Mutating a minibinder against a DNA repair methyltransferase

The target is methylated-DNA--[protein]-cysteine S-methyltransferase, which repairs DNA by transferring a methyl group from a damaged base to one of its own cysteines.

Target sequence: MKNLKMKGTEFQKKVWKEILLIPYGETRTYSEIALAIGNPAAIRAVANACGKNNIAIFIPCHRVVGKNNIGGYKWGLEKKIWLIELEKKVSKTHIQ

Starting minibinder, 72 residues: SKSLLEKFLEAQGESAKVILALASDLDAFEEEARKVFGDEAGQEAIDFIKEISPEEIEESKEEFKEILEEDQ

The two are predicted to dock like this:
């Protein structure tokens, strides 16, 4: 189980570091994150890492969605959708 | 060459000021949120943050700093 422990901790940090780089007002899919960290088959593991994100306020987990669904969020789906829409609104204002 | 912090700030653009203010204190966050997002969107962001417990905010801030420092 040693490899699972180290793999989980290092894997989670890779996922979170990649999420940190999602621009404000944008979203990525779980599969895009998996590809970006060099493990394209690990889509479910990426979703699990997002769900275990204790730093979800500062790491923007709400910006990671499923291809065909919004996915989960620590503070509920309503807040996730609301945050995504808020950031899109603000982002369009600053494009000018 | 660029640190994770620098890349994060670049990705956030003007909203980086809001994130940094939140990491400092809630009053700074509220001020920056209104300045950067405007009164309406800023107030919506403030209302959301106020629904989150201060303990959760503090835990998130500490872990956020740890991740940024580990990459250094």

The site is largely helical. Target residues L20, L21, I57 and F58 offer a hydrophobic surface, with further aromatic rings at W16, Y24, W75 and W82 and positive charges at K13, K17, R63 and K79. All structures and effects on binding described here are computed, and none has been tested experimentally. Each trial mutates the binder and is compared with the baseline, the best design up to that point.

Trial 1 combines F8Y, S15G and E44R, and my read of the prediction is a probable gain in affinity. Y8, in helix 1, keeps the old ring's contact with target L20 and adds a hydrogen bond to the backbone of target F58. G15 largely gives up serine's contact with target Y24, while R44 lies against target W82 as the glutamate does. The new bond is a plausible cause, though no mutation is isolated. All three enter the baseline.

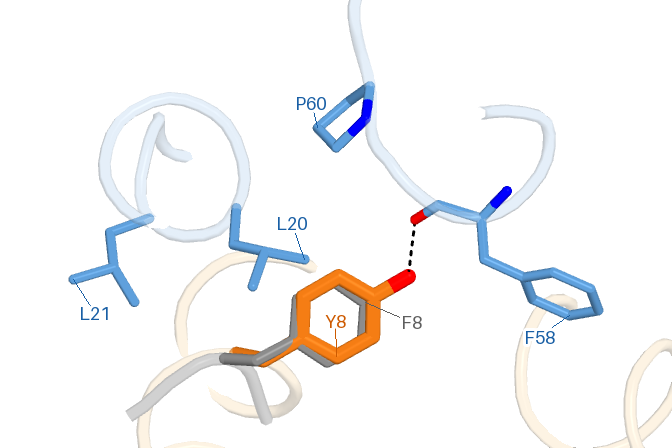
F8Y, with the old side chain in gray, the new one in orange and target L20, L21, F58 and P60 in blue. Dashes in these pictures mark polar contacts in a single prediction; the discussion ignores those that don't recur across predictions.

Trial 2 tests E56G, E63L and E70A, and the predicted verdict is neutral. In helix 5 and the loop after it, G56 and A70 give up salt bridges to target K74 and K13. Position 63 trades target I55 for W16 and I59, both suitable partners for leucine. Either the new packing offsets the lost bridges or they contribute little. The baseline stays.

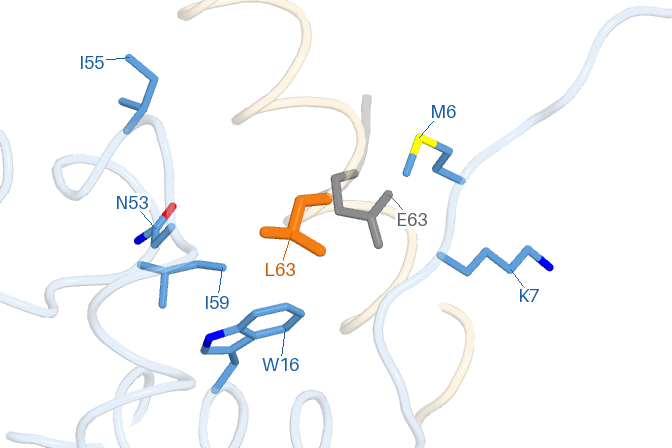
E63L with target residues including W16, I55 and I59.

Trial 3 pairs Q12L with A23M, and the computed outcome for target engagement is a loss. In helix 1, Q12 hydrogen-bonds to target R63, whereas leucine has no polar tip and rests on target Y24. M23, in helix 2, makes fuller contact with target F58 than alanine does. The added packing may not repay the lost bond, and neither mutation is kept.

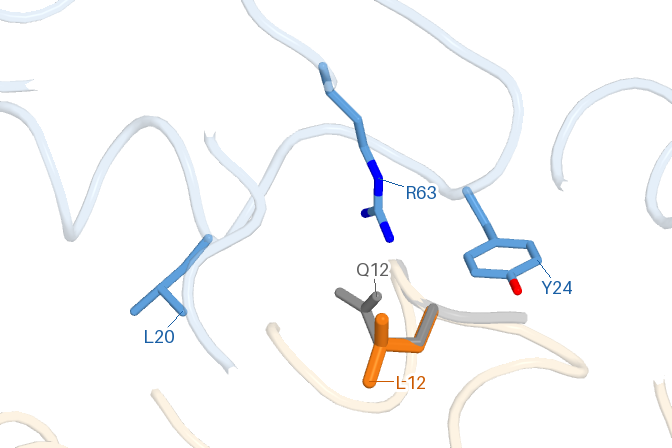
Q12L with target L20, Y24 and R63.

Trial 4 is I52V, and put simply, the binder is predicted to stick just as before. This loop residue touches target I57 and W75 with either branched side chain, so isoleucine's extra carbon appears dispensable, even though some contacts lapse elsewhere. The baseline retains I52.

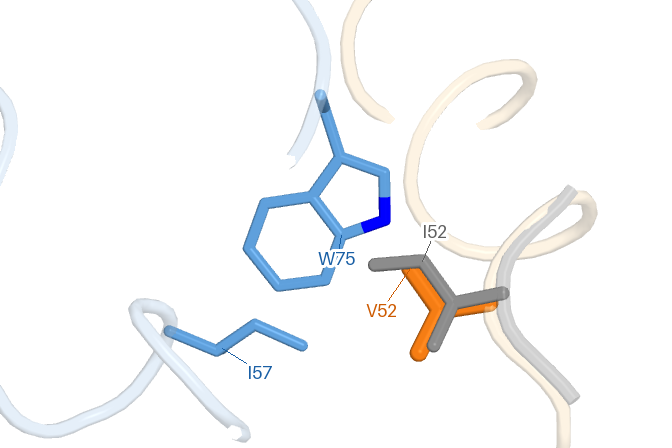
I52V with target I57 and W75.

Trial 5 makes the Y8F and R44P variant, in which modelled recognition of the target is poorer. F8 still meets target L20 but lacks the hydroxyl that bonds to the backbone of target F58. P44 maintains contact with target W82, yet proline has no backbone amide hydrogen and may strain helix 4. Either mutation could be responsible, and both are dropped.

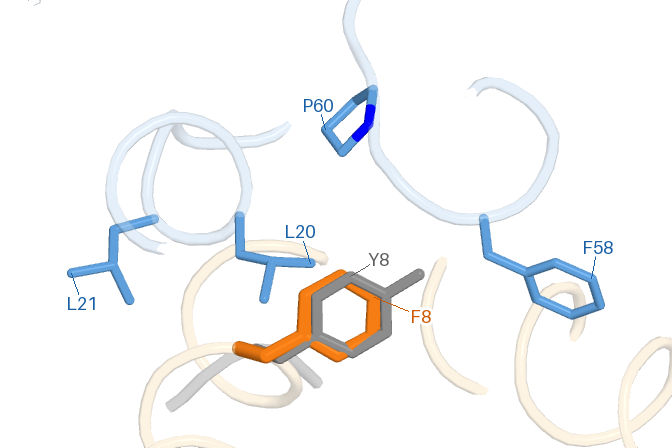
Y8F with target L20, L21, F58 and P60.

Trial 6, F48L, leaves a binder that is predicted to be weaker. From helix 4, F48 reaches both W75 and K79 on the target, while leucine reaches only K79. Since this mutation comes alone, it suggests that hydrophobicity is not enough here and that the broad aromatic ring matters. F48 stays.

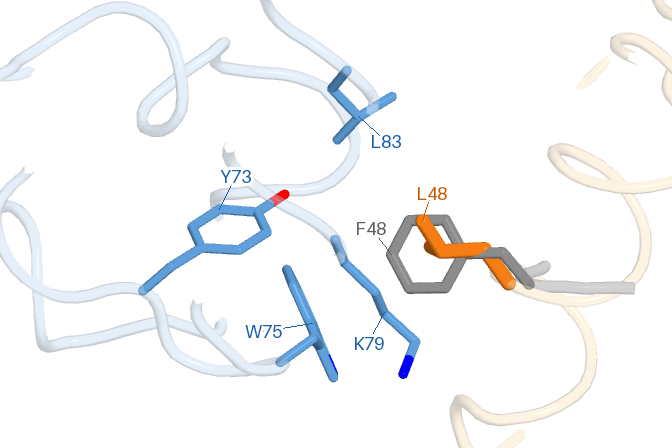
F48L with target Y73, W75, K79 and L83.

Trial 7 tries E14L, and I read the prediction as probably no real difference in affinity. In the loop after helix 1, E14 lies against target V90 and H94 and hydrogen-bonds to the histidine. Leucine preserves both contacts without the bond, which therefore seems replaceable. The baseline is unchanged.

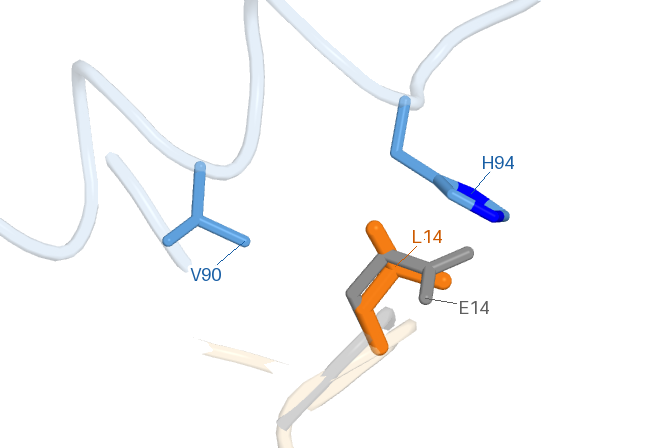
E14L with target V90 and H94.

Trial 8 evaluates E66W, and the computed verdict is neutral. E66, in helix 5, has no lasting contact with the target, whereas tryptophan reaches target K13. A ring laid against a flexible lysine may add little, so a new contact need not mean a gain. The mutation is not adopted.

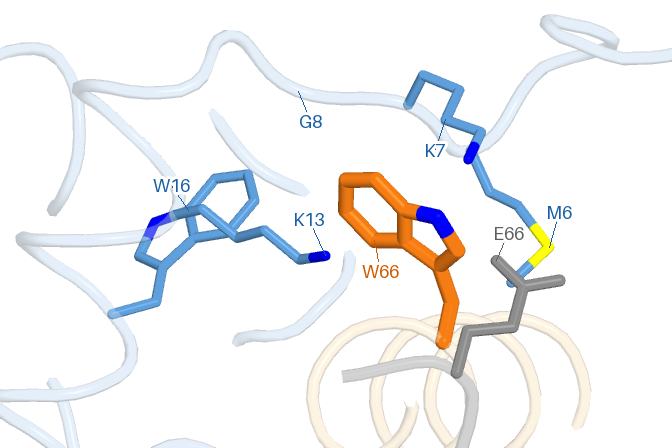
E66W with target residues including K13 and W16.

Trial 9 brings together L4E, I52L and F64V, and the predicted outcome for engagement is a loss. In helix 1, L4 rests on target K17 and L20, but E4 only grazes K17. L52 keeps target W75 and loses I57. In helix 5, the smaller V64 keeps target F58 and exchanges L20 for I59. Thinner hydrophobic coverage is a likely explanation, though the cost cannot be divided among the three. None is kept.

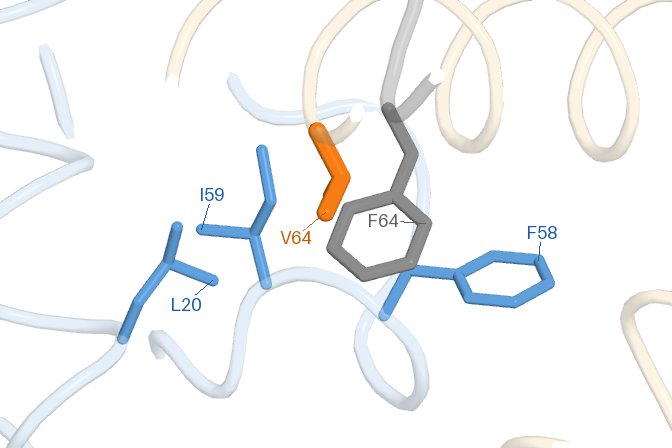
F64V with target L20, F58 and I59.

Trial 10 introduces I19M and S60A, which, put simply, are expected to make the binder stick more tightly. M19, in helix 2, meets target F58 as isoleucine does. A60 retains serine's contacts with target I57 and F58 and adds N54. Alanine favors a helix and avoids burying a hydroxyl against hydrophobic residues, although methionine's flexibility could also be helping. Elsewhere, binder E56 swaps its salt bridge to target K74 for contact with N54, and binder F64 leaves target L20, so neither old contact looks essential. Both mutations join the baseline.

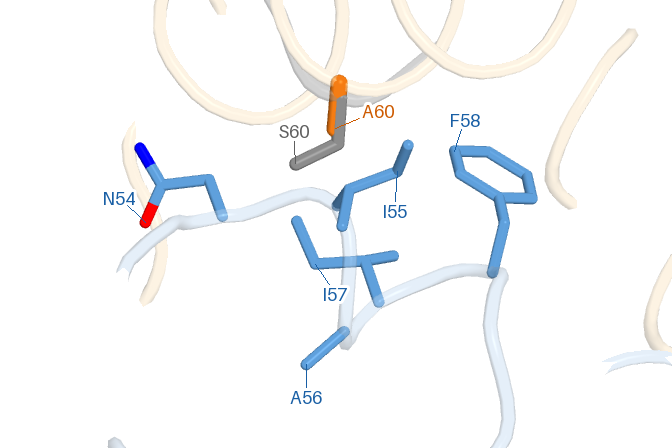
S60A with target residues including N54, I57 and F58.

Trial 11 makes the Q12Y, E14T and A41Y variant, and predicted recognition is far poorer. Y12 presses against target Y24, P60 and R63 but loses glutamine's hydrogen bond to R63. T14 loses target H94 and only brushes V90. In helix 4, A41 scarcely reaches target W82 and L86, whereas Y41 contacts L86 and K89. A salt bridge that binder R44 makes with target E78 in the baseline also disappears. The two bulky rings may crowd the interface at the expense of polar contacts, and all three mutations are discarded.

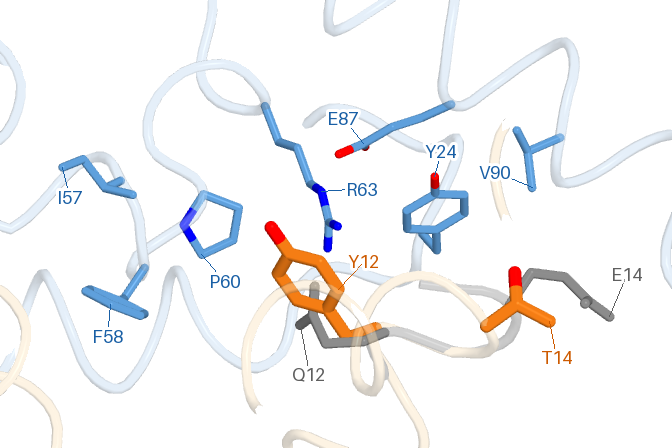
Q12Y and E14T with target residues including Y24, P60, R63 and V90.

Trial 12, K61R, leaves a binder modelled as about equally good. Both residues lean on target F58 from helix 5, and both offer a long carbon chain with a positive tip, which probably makes them interchangeable here. The baseline keeps K61.

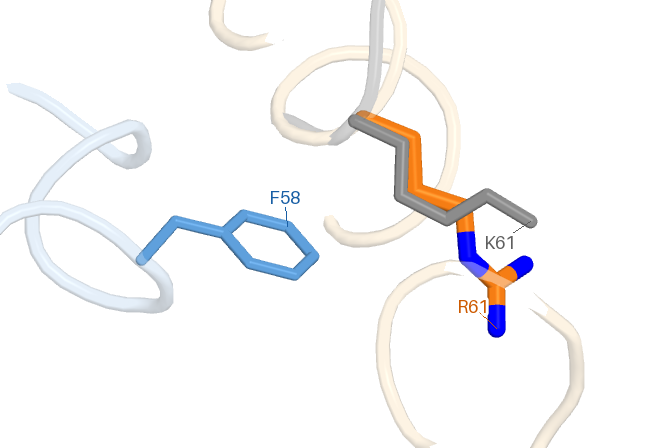
K61R with target F58.

Trial 13 pairs K61M with E63M, and my read is that predicted affinity probably does not change. M61 holds lysine's contact with target F58, suggesting that the chain matters more than the charge. M63 keeps glutamate's contact with target I55 and adds W16. As in trial 2, reaching that tryptophan brings no evident net benefit, and the baseline stands.

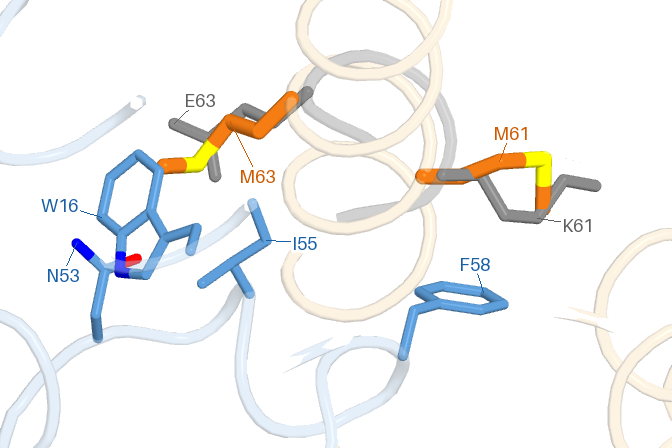
E63M and K61M with target W16, N53, I55 and F58.

Trial 14 tests L22I and R44M, and the predicted verdict is a loss. M44 still lies on target W82 but cannot replace arginine's salt bridge to target E78. I22 preserves leucine's contact with target F58, though branching close to the backbone may suit helix 2 less well. The missing bridge is the more visible explanation, without being isolated. Neither mutation is carried forward.

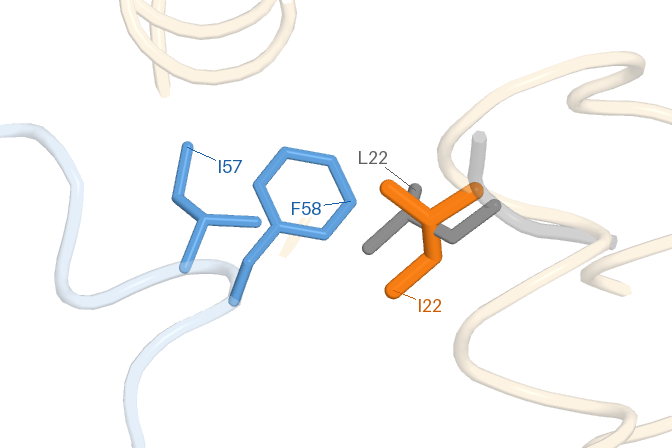
L22I with target I57 and F58.

Trial 15 combines A11L, E14L and I67W, and the modelled outcome for engagement is a loss. L11 keeps alanine's contact with target L21 and its backbone hydrogen bond to Y24, and adds P23. W67, in helix 5, holds target W16 and K17 while trading K13 for L20. L14 retains target V90 and H94 and is neutral alone in trial 7, so suspicion falls on the two enlarged residues. They may shift helix 5, since binder A60 loses target N54 and I57. The baseline stays.

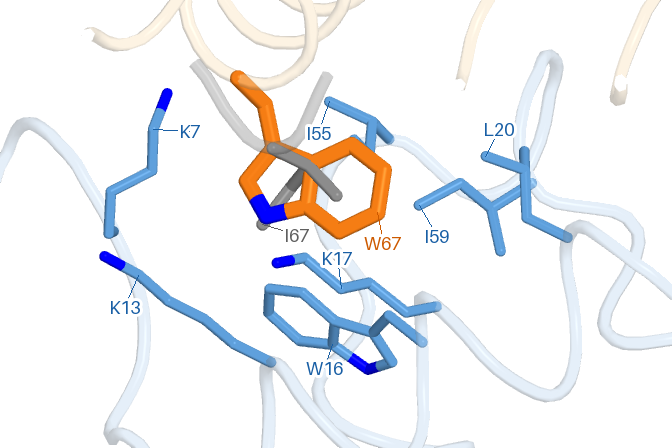
I67W with target residues including K13, W16, K17 and L20.

Trial 16 is E14P, and in plain terms the binder is predicted to stick more tightly. Proline keeps glutamate's contacts with target V90 and H94 and adds Y24. Its ring can stack against aromatic side chains and may also stiffen this loop in a suitable shape. Leucine brings no gain here, so geometry seems a better explanation than removal of the charge. P14 enters the baseline.

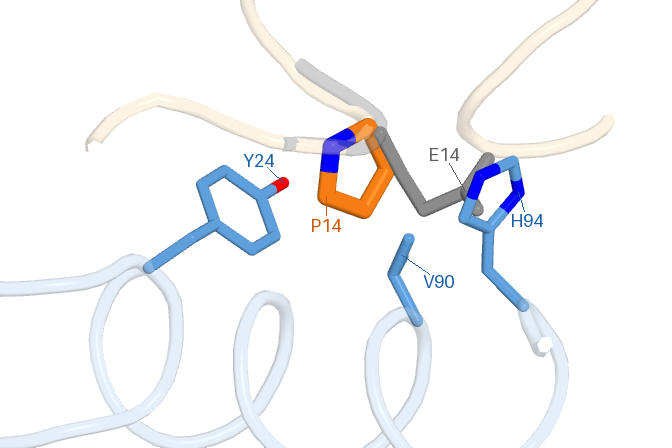
E14P with target Y24, V90 and H94.

Trial 17 makes the K7R and E31I variant, in which computed recognition is essentially unchanged. R7, in helix 1, rests on target L21 as lysine does, and position 31, in helix 3, makes no sustained target contact with either side chain. Neither mutation is kept.

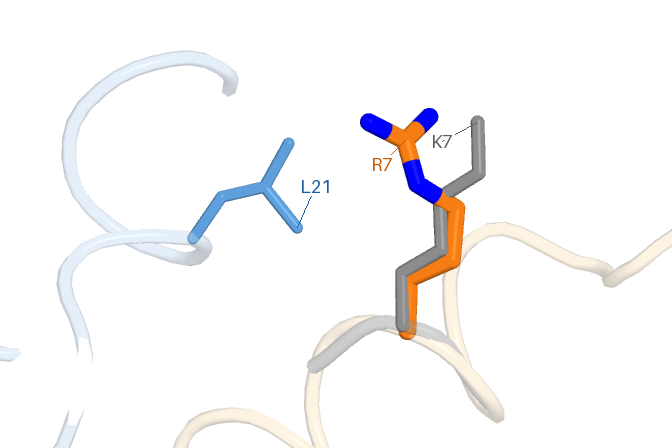
K7R with target L21.

The best design overall comes from trial 16 and carries F8Y, E14P, S15G, I19M, E44R and S60A. It is predicted to bind far better than the starting design, and its interface is modelled with confidence.

Final sequence: SKSLLEKYLEAQGPGAKVMLALASDLDAFEEEARKVFGDEAGQRAIDFIKEISPEEIEEAKEEFKEILEEDQ

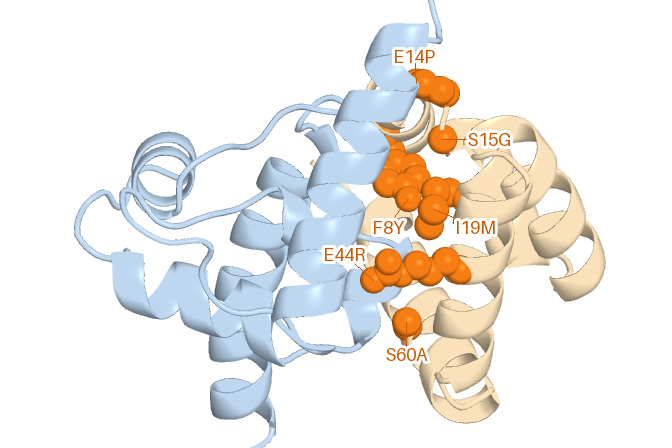
The final complex, with the target in pale blue, the binder in pale orange and the side chains that differ from the start as orange spheres.

The predictions favor a binder that surrounds target F58 and its hydrophobic neighbors with nonpolar side chains, here M19, L22, F64 and a small A60, with L4 covering target L20. They also favor a ring at binder position 48 against target W75 and K79, and proline at 14 against target Y24, V90 and H94. These last two preferences are the best supported, because single mutations isolate them.

The favored polar contacts, inferred from combined mutations, run from binder Y8 to the backbone of target F58 and from binder Q12 to target R63. Arginine is preferred at binder position 44, beside target W82, although its salt bridge to E78 appears in only some models. Binder positions 7, 61, 63 and 66 tolerate the substitutions tried, and 52 accepts valine. The predictions argue against shrinking F48 and, less directly, against removing the hydrogen-bonding groups at 8 and 12, thinning the packing at 4 and 64, or adding bulk at 11, 41 and 67 merely to touch more of the target.